Researcher: A tyrosine sits on a helix of our target, a bacterial CdiI immunity protein domain-containing protein, with acidic side chains nearby. The binder is a nanobody, and both chains are numbered sequentially.

Target: MSEILEYFFDAYFHQDWREDYASSFKAVEDFAKFESIESKAKLVGALNDLLKKEDLPQNTINKLGGNFKPESEGMEVREWIIRVLEILCR

Starting nanobody: QVQLVESGGGLVQPGGSLRLSCAASGFTSRYANMGWFRQDPGKEREFVAALRGFEGTTAYADSVKGRFTISRDNAKNTLYLQMNNPKPEDTAVYYCARLDPRFPVITVESARYWGQGTQVTVSS

Modeller: That is the target's Tyr7, which the binder meets with Tyr31, Asn33 and Phe54. All structures and outcomes here are computed predictions, judged at the interface, rather than measurements.

Researcher: What about changing the binder's phenylalanine 54 to glutamate and tyrosine 113 to asparagine?

Modeller: Phe54, in CDR2, rests against the target's Glu3, Ile4 and Tyr7. Tyr113, in CDR3, hydrogen-bonds to its His14 and Asp16 and touches Gln15. Predicted affinity falls sharply, and no reliable pose emerges. A carboxylate probably suits Ile4 and Glu3 poorly, though either substitution could be responsible.

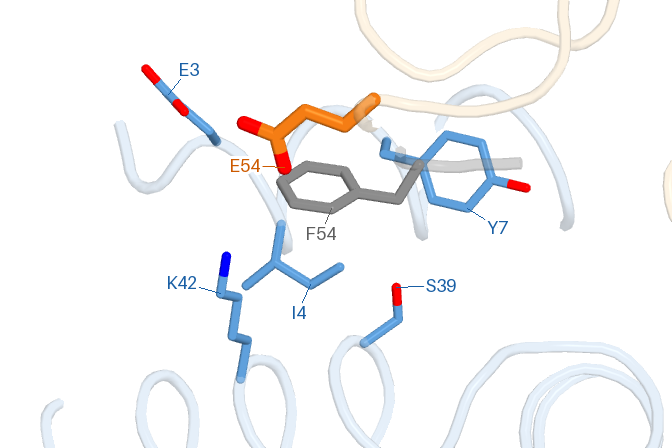
Phenylalanine 54 to glutamate, overlaid on the earlier pose near Glu3, Ile4 and Tyr7, with the old side chain gray, the new orange and target residues blue. Throughout, dashed lines are the polar contacts of just the one model drawn; the text counts only contacts that most of the models share.

Researcher: And phenylalanine 54 to tyrosine with glutamate 55 to aspartate?

Modeller: Next to Phe54's patch, Glu55 hydrogen-bonds to the target's Ser36 and Ser39, near Glu38. The pair is predicted to diminish binding, and its placement is uncertain. The shorter aspartate may miss the serines.

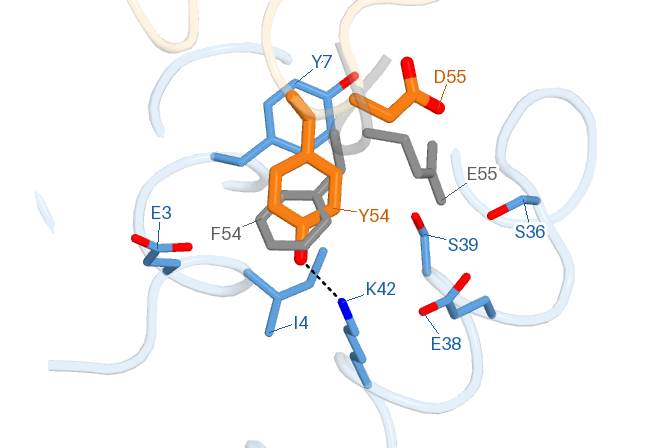
Phenylalanine 54 to tyrosine and glutamate 55 to aspartate, with target Tyr7, Ser36, Glu38 and Ser39.

Researcher: Proline 101 to methionine, plus tyrosine 113 to serine?

Modeller: Pro101, in CDR3, leans on the target's Tyr12, while Tyr113 has its hydrogen bonds. Predicted affinity holds about level. Met101 still meets Tyr12 and Ser113 makes no lasting contact, so those bonds look dispensable.

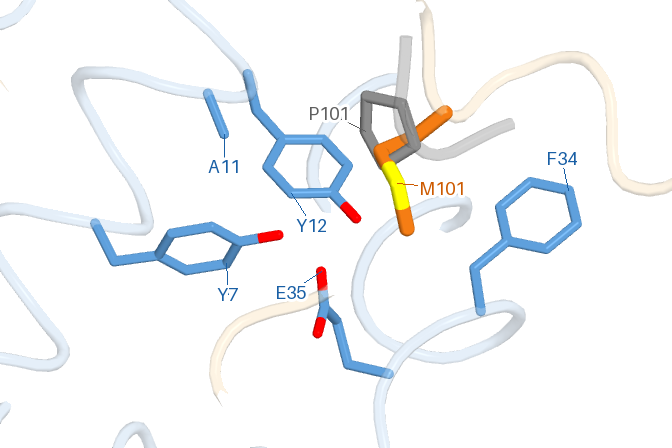
Proline 101 to methionine, near target Ala11, Tyr12 and Phe34.

Researcher: Proline 101 to alanine alone?

Modeller: That replaces the ring lying against Tyr12, and predicted binding hardly moves. Alanine keeps the contact, suggesting that nonpolar side chains of various sizes serve.

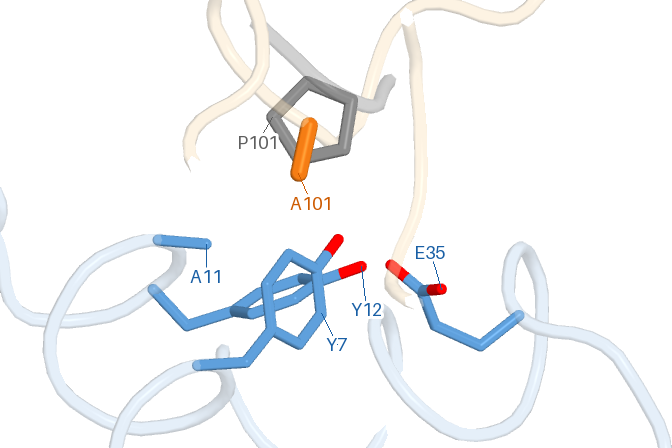
Proline 101 to alanine, beside target Ala11 and Tyr12.

Researcher: Phenylalanine 54 to tyrosine with tyrosine 113 to methionine?

Modeller: The old rings contact the Tyr7 helix and the His14 loop, respectively. Predicted affinity is essentially unchanged. Tyr54 keeps the packing, hydrogen-bonds to Glu3 and reaches the target's Lys42, while Met113 loses touch. That makes Asp55 the likelier cause of the earlier decline.

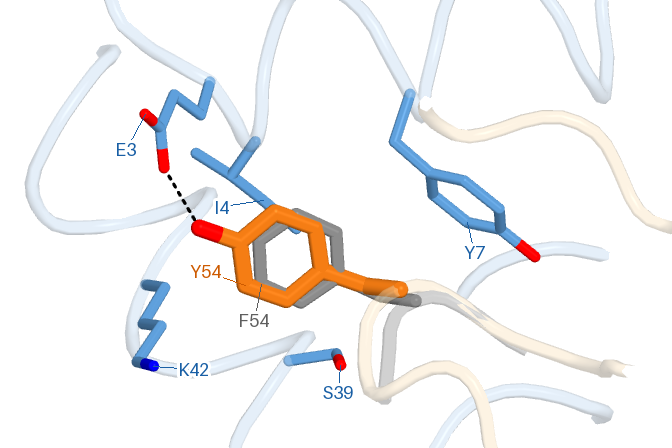
Phenylalanine 54 to tyrosine, among target Glu3, Ile4, Tyr7 and Lys42.

Researcher: What of arginine 98 to lysine and tyrosine 113 to asparagine?

Modeller: Arg98, in CDR3, forms a salt bridge with the target's Asp10 and hydrogen-bonds to its backbone; Tyr113 holds His14 and Asp16. Predicted binding stays much the same. Lysine preserves the bridge, so positive charge may suffice. Asn113 only grazes Gln15 yet is tolerated, pointing to Glu54 as the first variant's problem. The starting sequence remains the working design.

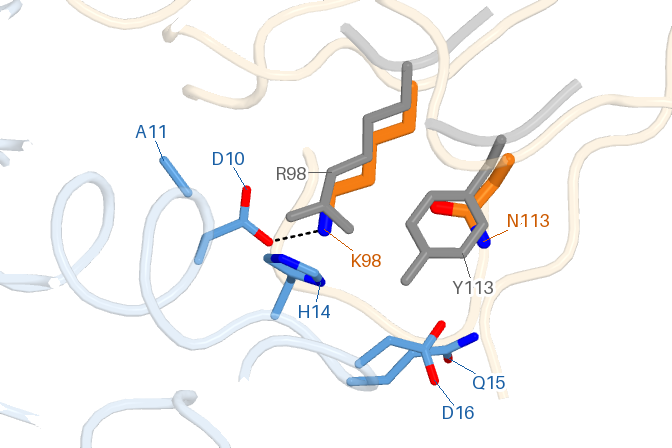
Arginine 98 to lysine and tyrosine 113 to asparagine, with target Asp10, His14, Gln15 and Asp16.

Researcher: Arginine 52 to leucine and aspartate 100 to tyrosine?

Modeller: Arg52, in CDR2, has no stable target contact, and Asp100, in CDR3, sits near the target's like-charged Asp20. Predicted affinity rises, and this becomes the working design. Leu52 stays clear of the target, while Tyr100 settles against His14. The binder's Phe103 meets the target's Phe34, and its Arg112 pairs with Asp20. Trading repulsion for packing plausibly helps, though the substitutions aren't tested separately.

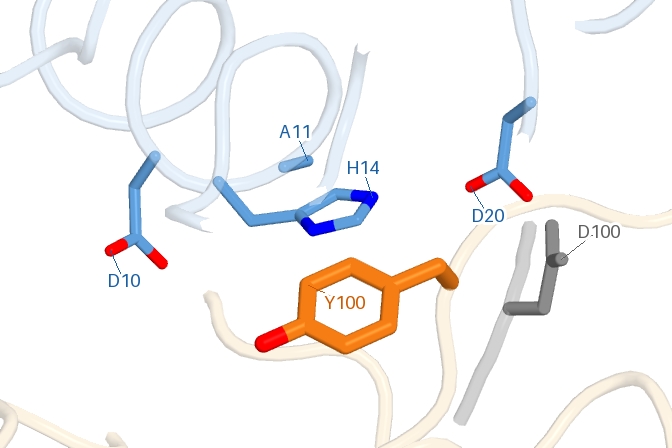
Aspartate 100 to tyrosine, near target Ala11, His14 and Asp20.

Researcher: From there, phenylalanine 54 to tyrosine and tyrosine 113 to glutamate?

Modeller: Phe54 now also touches Ser39 and makes a backbone hydrogen bond with the target's Glu35; Tyr113 bonds to Gln15. This variant is predicted to boost binding, so both substitutions carry forward. Tyr54 keeps those contacts and adds Lys42. Glu113 has no regular partner, and Arg112 moves from Asp20 to His14 and the Asp10 backbone. Tyr54 featured in a neutral variant earlier, so the gain may depend on its companions.

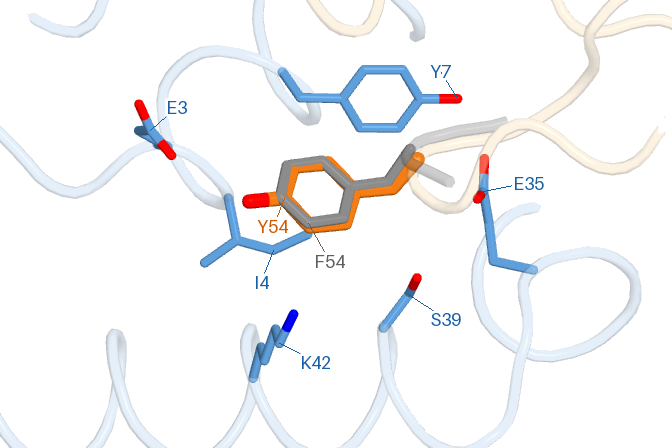
Phenylalanine 54 to tyrosine, with target Tyr7, Glu35, Ser39 and Lys42.

Researcher: Arginine 112 to valine?

Modeller: Arg112, in CDR3, has those contacts with His14 and Asp10. Predicted affinity falls steeply. Valine holds neither, presumably lacking the reach and hydrogen-bond donors, and it offers no positive charge to this acidic surface.

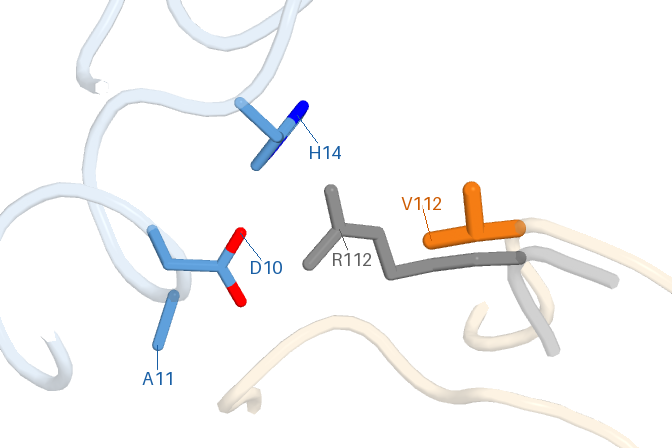
Arginine 112 to valine, near target Asp10, Ala11 and His14.

Researcher: Tyrosine 54 to asparagine?

Modeller: Tyr54 spans Glu3, Ile4, Tyr7, Ser39 and Lys42. The substitution is predicted to diminish binding greatly, leaving no trustworthy pose. A small amide probably cannot cover what the ring covers.

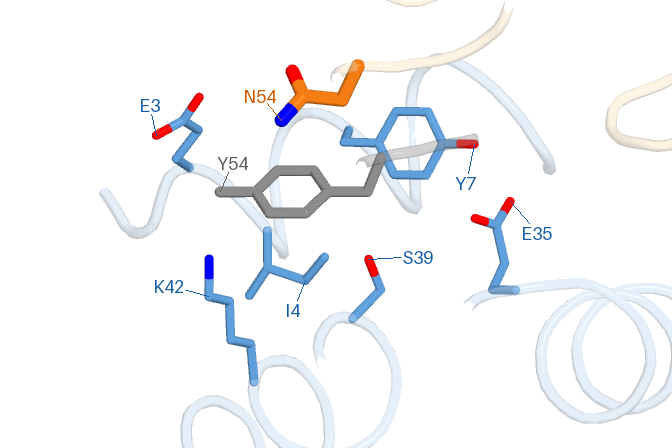
Tyrosine 54 to asparagine, with target Glu3, Ile4, Tyr7 and Ser39.

Researcher: And tyrosine 31 to asparagine?

Modeller: Tyr31, in CDR1, lies against Glu3 and hydrogen-bonds to it. Predicted affinity barely shifts, and the working design keeps tyrosine. Asn31 touches Tyr7 instead, which may compensate.

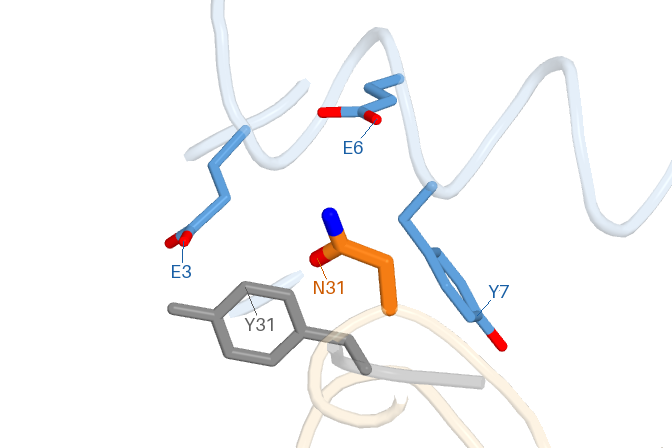
Tyrosine 31 to asparagine, beside target Glu3, Glu6 and Tyr7.

Researcher: Glycine 53 to glutamate?

Modeller: Gly53, in CDR2, just brushes Tyr7 and Glu35. Predicted affinity falls heavily, with no dependable pose. There may be no room for a side chain, particularly an acidic one beside Glu35.

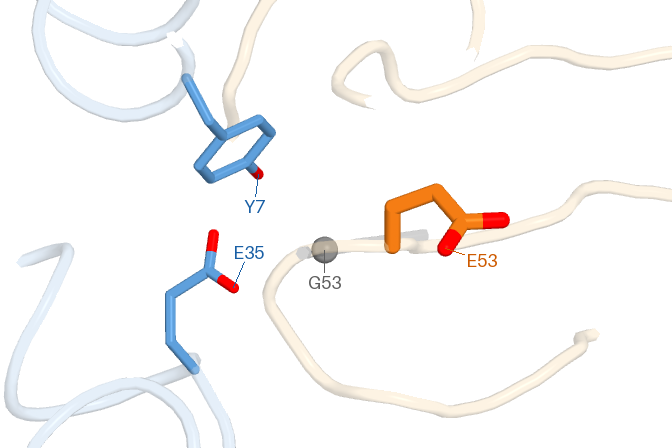
Glycine 53 to glutamate, overlaid on the earlier pose near target Tyr7 and Glu35.

Researcher: Arginine 102 to proline?

Modeller: Arg102, in CDR3, makes a salt bridge with Asp20. Predicted affinity rises, giving a new working design. Pro102 nestles against the target's Asp20 and Tyr21, the binder's Leu52 and Pro104 reach Phe34, and Arg112 pairs with Asp16. Proline may hold the loop in a shape whose packing outweighs the lost bridge.

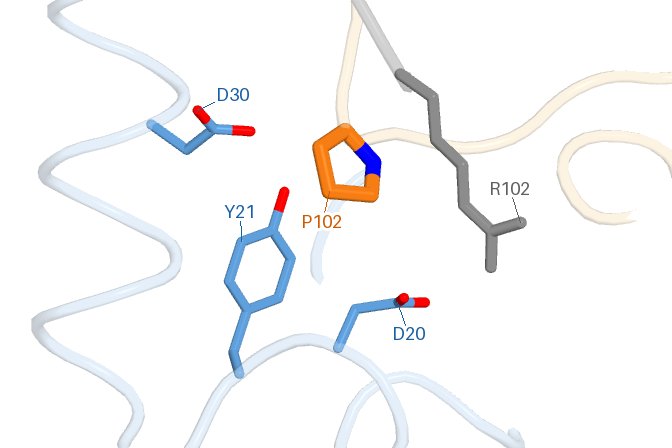
Arginine 102 to proline, with target Asp20, Tyr21 and Asp30.

Researcher: Tyrosine 100 to glutamate with proline 102 to leucine?

Modeller: Tyr100 covers the target's Ala11 and His14, and Pro102 its Asp20 and Tyr21. Together the substitutions are predicted to diminish binding severely. Glu100 puts negative charge back near Asp20, Leu102 loses contact, and Leu52 and Pro104 leave Phe34. Repulsion and a looser loop could both contribute.

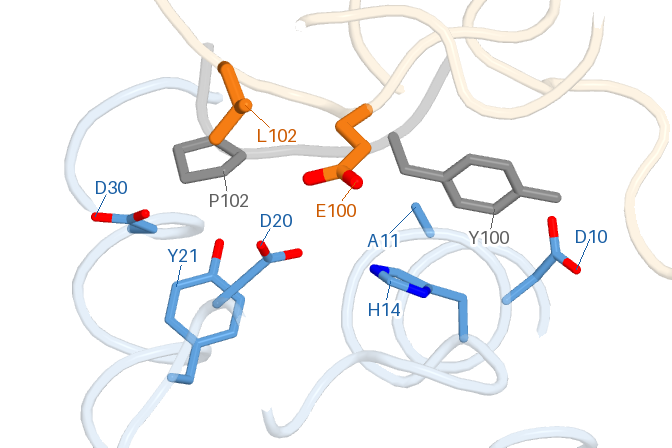
Tyrosine 100 to glutamate and proline 102 to leucine, near target Ala11, His14, Asp20 and Tyr21.

Researcher: Tyrosine 54 to arginine?

Modeller: Here Tyr54 packs on Glu3, Ile4, Tyr7 and Ser39, with backbone hydrogen bonds to Tyr7 and Glu35. Predicted affinity falls a long way, and the pose is unresolved. Despite the nearby acids, this spot seems to prefer a ring to a flexible cation, and Lys42 may repel arginine.

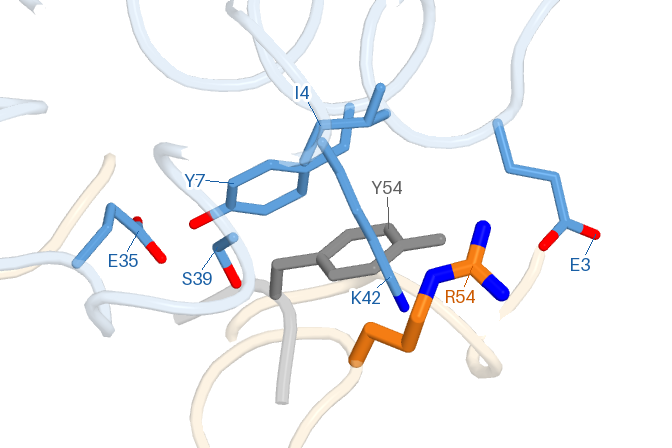
Tyrosine 54 to arginine, overlaid on the earlier pose among target Ile4, Tyr7, Glu35 and Lys42.

Researcher: Tyrosine 54 to leucine with proline 102 to alanine?

Modeller: Tyr54 links the Tyr7 helix to Glu35 and Ser39, while Pro102 meets Asp20 and Tyr21. Predicted affinity falls substantially. Leu54 retains Glu3, Ile4 and Tyr7 but loses Ser39 and the backbone bonds. Ala102 shifts to the target's Asp30 and Phe34, while Leu52 and Phe103 lose Phe34. Either substitution could account for the decline.

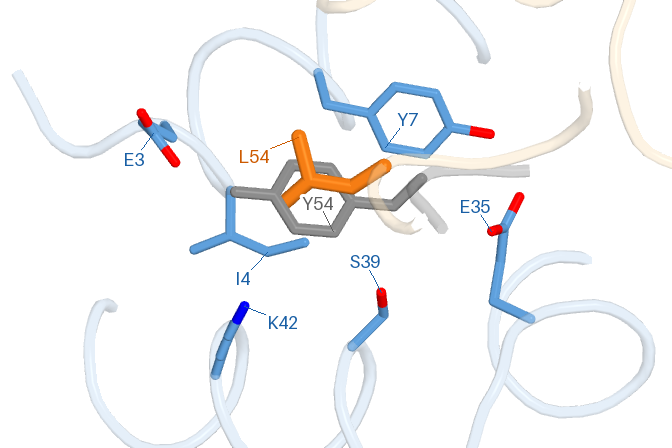
Tyrosine 54 to leucine, with target Ile4, Tyr7, Glu35 and Ser39.

Researcher: Which design comes out best overall?

Modeller: The working design with Leu52, Tyr54, Tyr100, Pro102 and Glu113. Its predicted affinity is far above the start's, and its interface is modelled with confidence.

Final nanobody: QVQLVESGGGLVQPGGSLRLSCAASGFTSRYANMGWFRQDPGKEREFVAALLGYEGTTAYADSVKGRFTISRDNAKNTLYLQMNNPKPEDTAVYYCARLYPPFPVITVESAREWGQGTQVTVSS

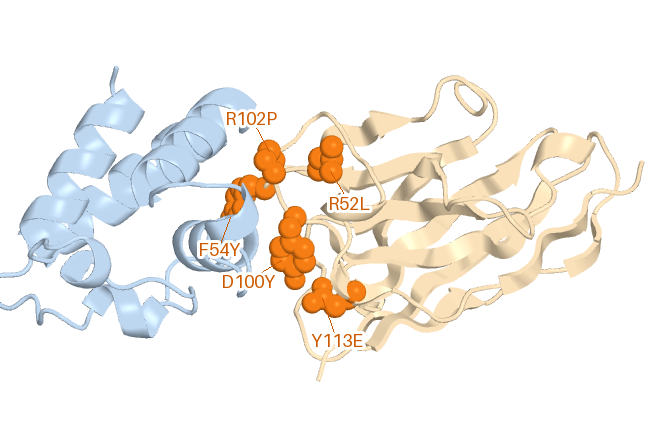
The final complex, with the target pale blue, the binder pale orange and side chains differing from the start as orange spheres.

Researcher: What does this target want from a binder?

Modeller: The predictions favor an aromatic ring at binder position 54 against the target's Ile4 and Tyr7, flanked by Gly53 and Glu55. In CDR3 they favor Tyr100 over Ala11 and His14, Pro102 against Asp20 and Tyr21, and nonpolar packing around Phe34, helped by CDR2's Leu52. They also favor well-placed positive charge: arginine or lysine at 98 for Asp10, and Arg112 for Asp16, Glu19 and Asp20. Positions 31, 101 and 113 look more forgiving.

They disfavor small polar or charged residues at 54, glutamate at 53 and valine at 112. From paired substitutions, and so less certainly, they also argue against shortening Glu55, putting an acid at 100 or giving up Pro102.